# Changing a minibinder against the exodeoxyribonuclease 7 small subunit

The target was the bacterial exodeoxyribonuclease 7 small subunit.

Target sequence: MSKEISSLSYEQARDELQEVVQQLEQQNVSLESSMALWERGEALAKHCEEWLSGARKKLDKASKERQTK

Starting minibinder: SNSIEEIRRELRRRLYRRIIRIIRELIELIQLAENLIENSGDISPETERELRALLSRLIRLAPESLADLERRARRERQ

In silico complex, binder last:
């Protein structure tokens, strides 16, 4: 049973995203299963993007502190 | 069938493209963090410590090769 994406670390989401891609490359995957895998892959990618957005905000804050000191 | 496989290939291509964008953003953040640390003599010691911790985390997350993912994505265009 896969974990809810919201509880995953960036590393865990990235690793599962790689597994989803590997499963999508297999030849015997039905269209229904491929759509489900793709949807999960997109959700995992979104989670990774949200983490990176948070990291960018921290860098932007540090940059602004330098400008406004 | 052929049309089903074309749909599956398009799904893989879209996901690969998104993953590549994620990795490029990660690399950009590493560069930004390095530049802030190197060129910022006025940041507080606490902020510098936080930036160095974030940079260390970002570097550990970087993949060894972006080129492999780009090659796989190109194969999906075929």
């Amino acid at each position: 049973m896969s974990k809810e994406i919201s509880s995953l670390s960036y590393e865990q989401a990235r690793d599962e995203l790689q597994e989803v891609v590997q499963q999508l490359e297999q030849q015997n995957v039905s269209l229904e299963s491929s759509m489900a895998l793709w949807e999960r892959g997109e959700a995992l990618a979104k989670h990774c993007e949200e983490w990176l957005s948070g990291a960018r905000k921290k860098l932007d804050k540090a940059s602004k502190e330098r400008q406004t000191k | 069938s052929n049309s089903i496989e074309e749909i599956r290939r398009e799904l893989r291509r879209r996901l690969y493209r998104r993953i590549i964008r994620i990795i490029r953003e990660l690399i950009e953040l590493i560069q930004l963090a390095e530049n802030l640390i190197e060129n910022s003599g006025d940041i507080s010691p606490e902020t510098e410590r936080e930036l160095r911790a974030l940079l260390s985390r970002l570097i550990r997350l970087a993949p060894e090769s972006l080129a492999d993912l780009e090659r796989r994505a190109r194969r999906e265009r075929q």

All structures and binding outcomes here were predicted from models of the target–binder complex, not measured.

1. The binder changes Arg8→Tyr, Leu36→Met and Asp42→Lys weakened predicted binding, so the starting sequence remained the working design. In helix 1, Arg8 had hydrogen-bonded to the target's Ser34 and the backbone of its Leu24, Gln26 and Val29; tyrosine bonded to the backbone of target Val29 and Leu31. Met36 kept leucine's contacts, while Lys42, in a loop, only grazed target Lys69. No single change could be blamed.

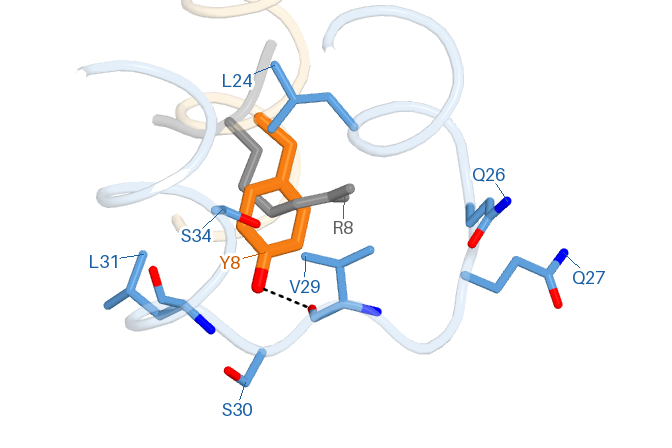
Arg8→Tyr, with the old side chain gray, the new one orange, and target residues including Leu24, Val29 and Ser34 blue. Dashes in these pictures mark polar contacts in a single prediction; the description keeps to bonds found in a majority of the models.

2. Tyr16→Met, Arg18→Ala and Leu26→Ile, all in helix 1, were predicted to be tolerated but were not kept. Met16 lost a hydrogen bond to target Glu25, Ala18 gave up salt bridges to target Glu42 and Glu49, and Ile26 added contact with target Tyr10. Either those polar links contributed little or new packing offset their loss.

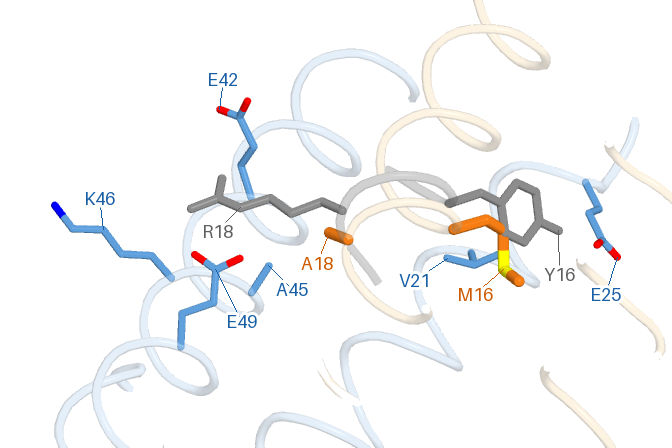
Arg18→Ala and Tyr16→Met with target Val21, Glu25, Glu42 and Glu49.

3. With Glu25→Leu, Leu36→Phe and Arg72→Gln in the binder, predicted binding hardly moved, and the mutant was set aside. Leu25 still lay against target Leu52 but could not form the salt bridge to target Arg56. Phe36 covered target Leu59 and Ser63 as leucine had, and Gln72, in helix 3, lost the bridge to target Glu25. Neither bridge appeared essential.

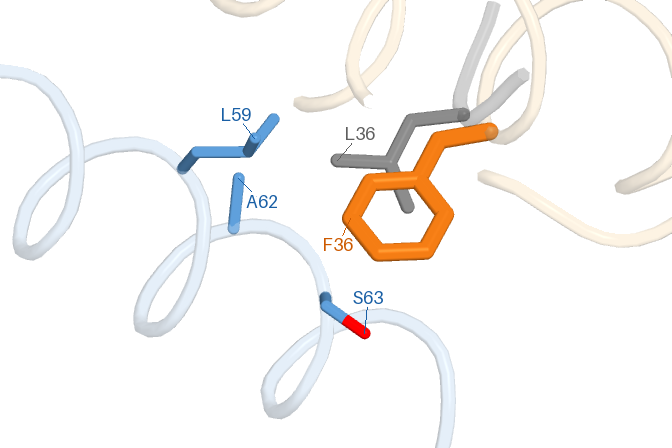
Leu36→Phe with target Leu59, Ala62 and Ser63.

4. The Leu54→Val mutant was predicted to bind worse and was dropped. From helix 2, leucine had rested on target Ala55 and Leu59, whereas valine only brushed target Ala55 and Lys58. Both side chains are hydrophobic, so valine's shorter reach was the likely problem, perhaps along with its lower preference for helices.

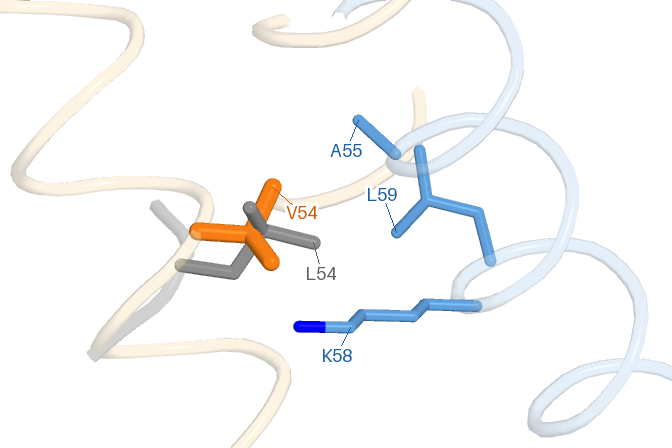
Leu54→Val with target Ala55, Lys58 and Leu59.

5. Leu15→Gln, Ile22→Gln and Leu58→Met made the modelled interaction far weaker and were discarded. Leu15 had sat among target Leu17, Val21, Gly41 and Glu42, Ile22 among target Ala45, Cys48, Glu49 and Leu52, and Leu58 against target Trp51. The mutant could not be placed reliably, leaving its contacts unknown. Burying polar amides in hydrophobic sites was a plausible cost, though no change was isolated.

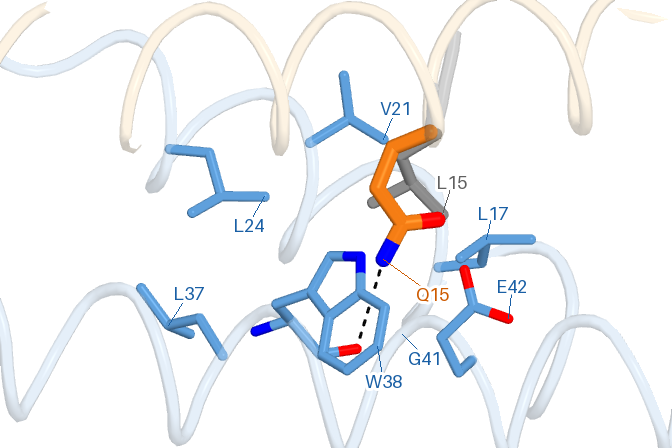
Leu15→Gln with target Leu17, Val21, Trp38 and Gly41.

6. Arg12→Met, in helix 1, left predicted binding about the same and was not adopted. Methionine lost the hydrogen bond to the backbone of target Leu24 but still leaned on target Leu24 and Glu25. A long side chain seemed sufficient here, even without a charge.

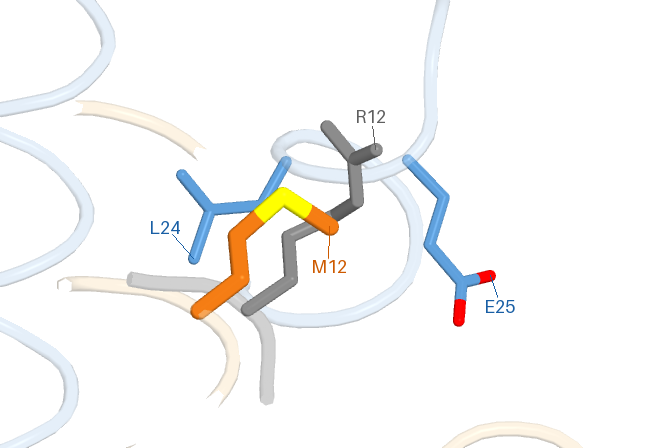
Arg12→Met with target Leu24 and Glu25.

7. Ile4→Arg, Tyr16→Met and Asn39→Asp were together predicted to be damaging and were left behind. Arg4 still touched target Leu31, but brought a charge to that hydrophobic contact. Asp39 lost a faint contact with target Arg66, and target Glu25 lost its bonds to binder positions 16 and 72. Since Met16 had been tolerated in mutant 2, suspicion fell more on the other changes or on the combination.

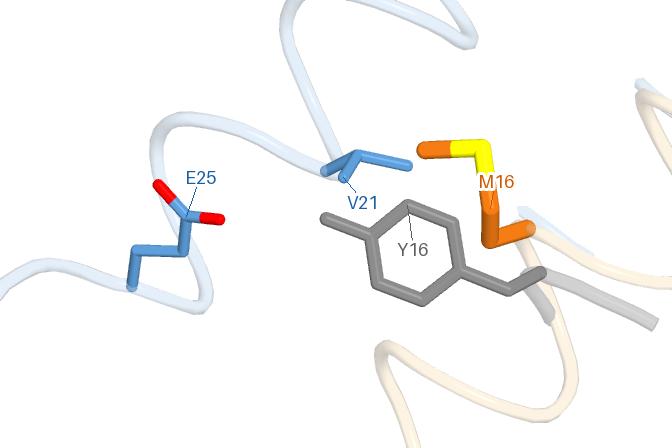
Tyr16→Met with target Val21 and Glu25.

8. Arg72→His made no appreciable difference to the modelled interaction, so arginine stayed. Histidine had no lasting contact with the target, and the salt bridge to target Glu25 disappeared. This agreed with mutant 3: charge pairs near an interface's edge often add little, because water solvates the separated partners well.

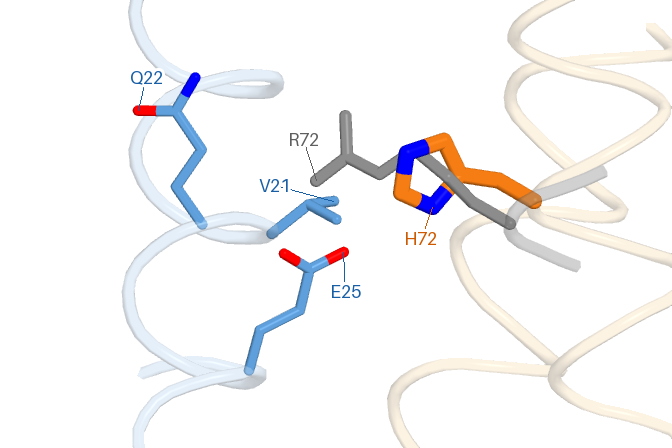
Arg72→His with target Val21, Gln22 and Glu25.

9. The Ile22→Tyr mutant was predicted to bind about as well as the working design and did not replace it. The ring retained contact with target Cys48, Glu49 and Leu52, left target Ala45, and hydrogen-bonded to target Tyr10. The site apparently had room for an aromatic group, although losses elsewhere, including binder Thr47's bond to target Glu65, may have cancelled any gain.

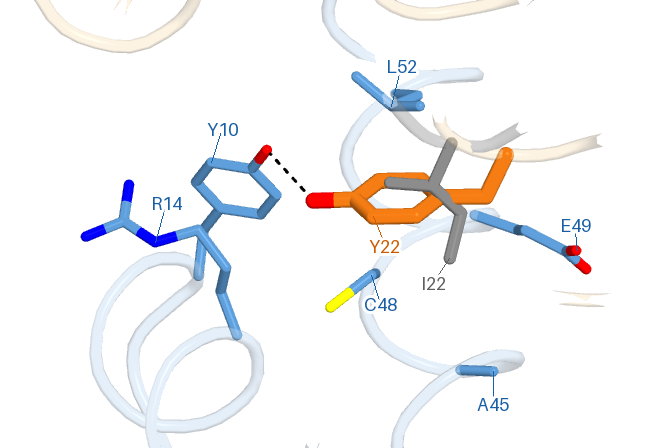
Ile22→Tyr with target Tyr10, Cys48, Glu49 and Leu52.

10. Arg8→Val was predicted to be tolerated, though it was not carried forward. Valine stayed against target Ser34 while giving up all of arginine's hydrogen bonds to the target. That network therefore looked dispensable, and its disruption alone was an unlikely explanation for mutant 1.

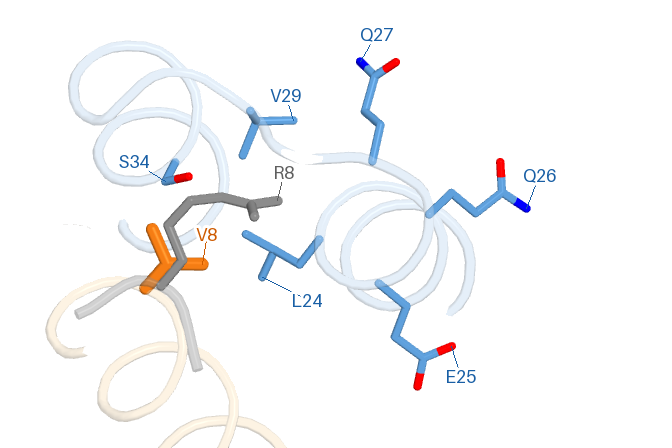
Arg8→Val with target Leu24, Gln26, Val29 and Ser34.

11. Predicted binding was much weaker with Arg8→Asp, Leu51→Lys and Arg72→Tyr, and none was kept. Asp8 hydrogen-bonded only to target Ser34, Lys51 in helix 2 loosened leucine's contact with target Ala62, and Tyr72 skimmed target Gln18 and Val21. Both arginines had been replaceable individually, so likelier causes were a charge at hydrophobic position 51 or an acid near target Glu25.

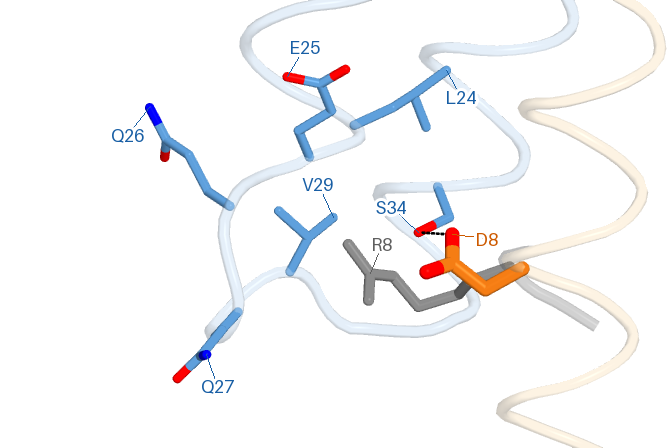
Arg8→Asp with target Leu24, Glu25, Val29 and Ser34.

12. The mutant carrying Leu15→Arg, Leu29→Glu and Ala33→Gln was expected to be a far weaker binder and was rejected. Leu29 had nestled against target Leu52, Arg56 and Leu59, with Ala33 also meeting that Leu59. No dependable bound arrangement emerged. As in mutant 5, which also replaced Leu15, making the hydrophobic face of helix 1 polar probably did the harm.

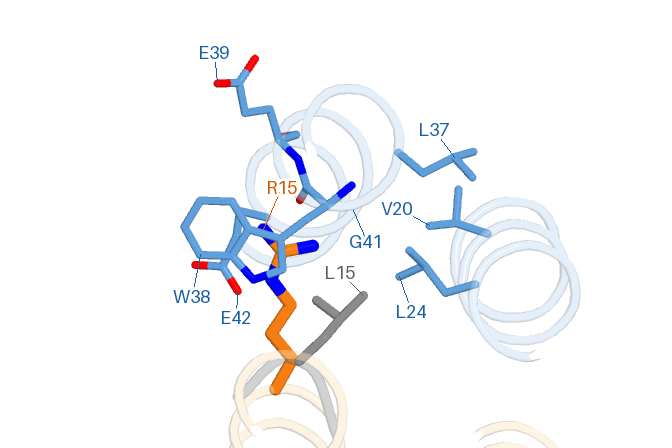
Leu15→Arg, overlaid on the working design's pose, with target Leu24, Trp38, Gly41 and Glu42.

13. After the binder change Glu25→Thr, predicted binding was essentially unchanged, and glutamate was retained. Threonine kept contact with target Leu52 without the salt bridge to target Arg56, while binder Ser44 gained a hydrogen bond to target Glu65. As in mutant 3, the bridge seemed optional.

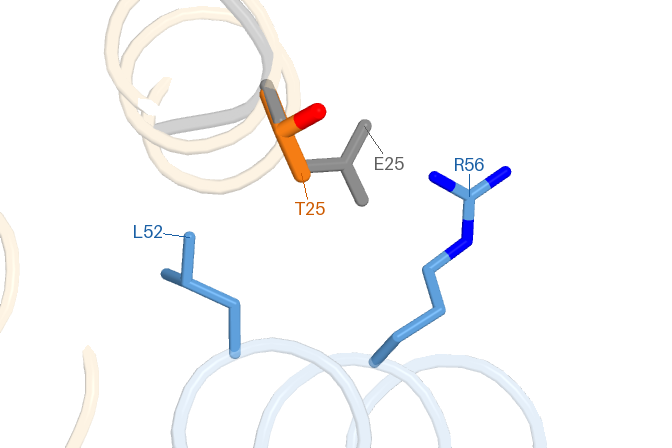
Binder Glu25→Thr with target Leu52 and Arg56.

14. The modelled interaction got weaker with Leu29→Arg, Leu58→Arg and Arg60→Tyr, so the working design stood. Arg29 traded packing against target Leu52 for a bond to its backbone, and sat beside the like-charged target Arg56. In helix 2, Arg58 lost contact with target Trp51, while position 60 remained marginal. Replacing the leucines with charges was the most likely cost.

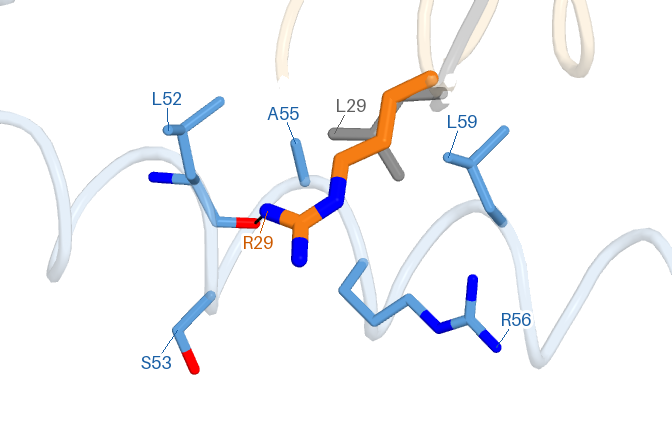
Leu29→Arg with target Leu52, Arg56 and Leu59.

15. Leu32→Tyr was predicted to be advantageous, and this mutant became the working design. From helix 1, leucine had scarcely reached target Arg56 and Leu59. Tyrosine spread over target Leu59, Asp60 and Ser63 and hydrogen-bonded to that aspartate. Its ring and hydroxyl probably suited a patch where hydrophobic surface met polar surface.

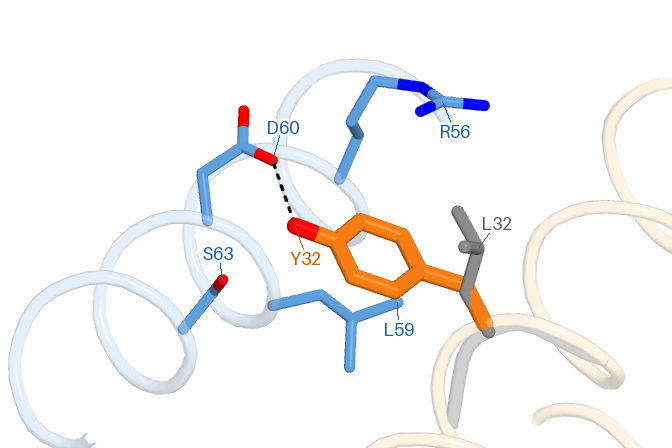
Leu32→Tyr with target Arg56, Leu59, Asp60 and Ser63.

16. Adding Leu29→Thr weakened predicted binding, so leucine stayed. Threonine gained a hydrogen bond to target Arg56 but no longer reached target Leu59, and binder Ile22 and Glu25 lost contact with target Leu52. The new bond apparently could not repay the lost hydrophobic packing. This single change supported the suspicion about position 29 raised by mutants 12 and 14.

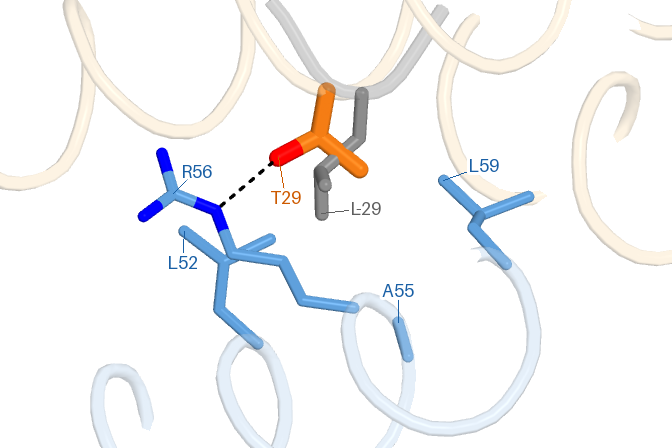
Leu29→Thr with target Leu52, Ala55, Arg56 and Leu59.

17. With Arg14→Ser, Ile19→Gln and Leu66→Ala, the binder was predicted to bind better, and all three joined Tyr32 in the working design. Gln19, in helix 1, preserved contact with target Leu17 and added a hydrogen bond to target Gln18. Position 14 still only grazed target Trp38 and Glu42, and position 66, in helix 3, had no stable target contact before or after. Gln19 offered the most visible explanation, but it was never tested alone.

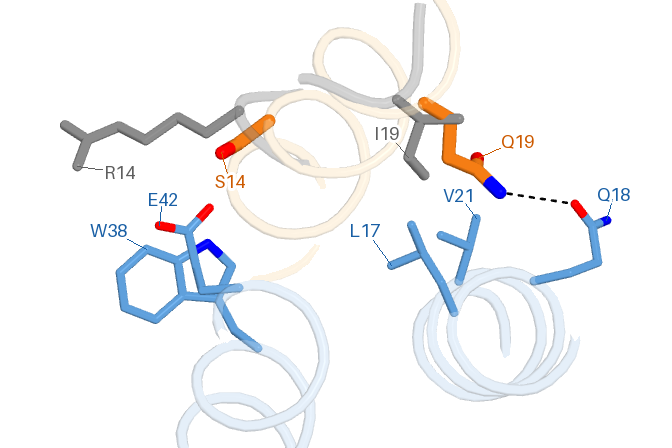
Ile19→Gln and Arg14→Ser with target Leu17, Gln18, Trp38 and Glu42.

18. The Leu36→Asp mutant was expected to be a weaker binder and was not kept. Aspartate formed a salt bridge with target Arg66 but abandoned leucine's contacts with target Leu59 and Ser63. Neighboring binder residues Tyr32 and Ala33 also lost some packing. Given that phenylalanine had been tolerated in mutant 3, hydrophobic coverage seemed more valuable here than a charge pair.

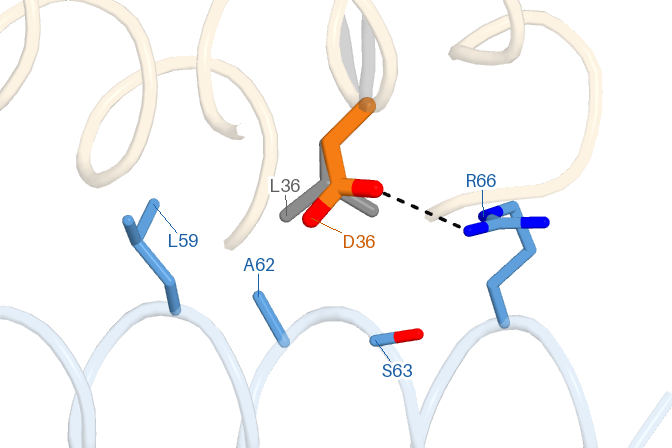
Leu36→Asp with target Leu59, Ala62, Ser63 and Arg66.

The best design overall was mutant 17, which carried Arg14→Ser, Ile19→Gln, Leu32→Tyr and Leu66→Ala. Its predicted binding was far stronger than that of the starting design, and its interface was modelled with confidence.

Final sequence: SNSIEEIRRELRRSLYRRQIRIIRELIELIQYAENLIENSGDISPETERELRALLSRLIRLAPESAADLERRARRERQ

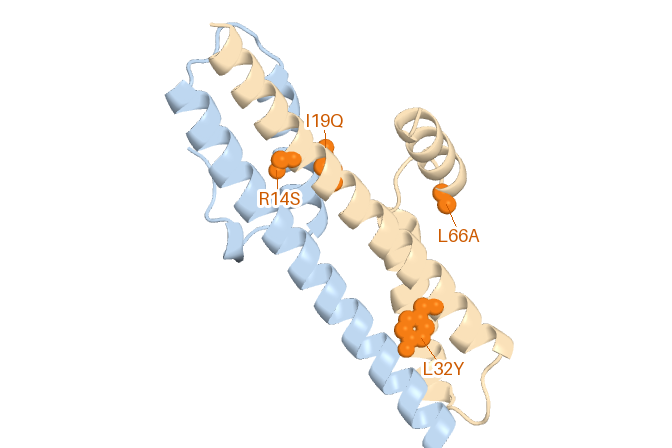
The whole final complex, with the target pale blue, the binder pale orange and the side chains that differ from the start as orange spheres.

Overall, the predictions favored a long hydrophobic stripe laid against the target's helices. On binder helix 1, Leu11 and Leu15 met target Trp38, Ile22 and Leu26 met target Leu52, and Leu29, Ala33 and Leu36 gathered around target Leu59. Helix 2 added Leu51 and Leu54 near target Ala62 and Leu59, and Leu58 and Leu61 against target Trp51. Single changes gave the clearest support for leucine at binder positions 29, 36 and 54, while position 22 accepted either isoleucine or tyrosine. The case for binder Leu15, Leu51 and Leu58 rested on contacts and combined changes.

Beside that stripe, the predictions favored side chains that both packed and hydrogen-bonded: Tyr32 with target Asp60 and, less certainly, Gln19 with target Gln18. The polar links from binder positions 8, 12, 16, 18, 25 and 72 appeared replaceable. The changes to avoid, on these predictions, were shortening the stripe's leucines, putting charged or polar groups in their place, and trading their packing for a hydrogen bond or salt bridge.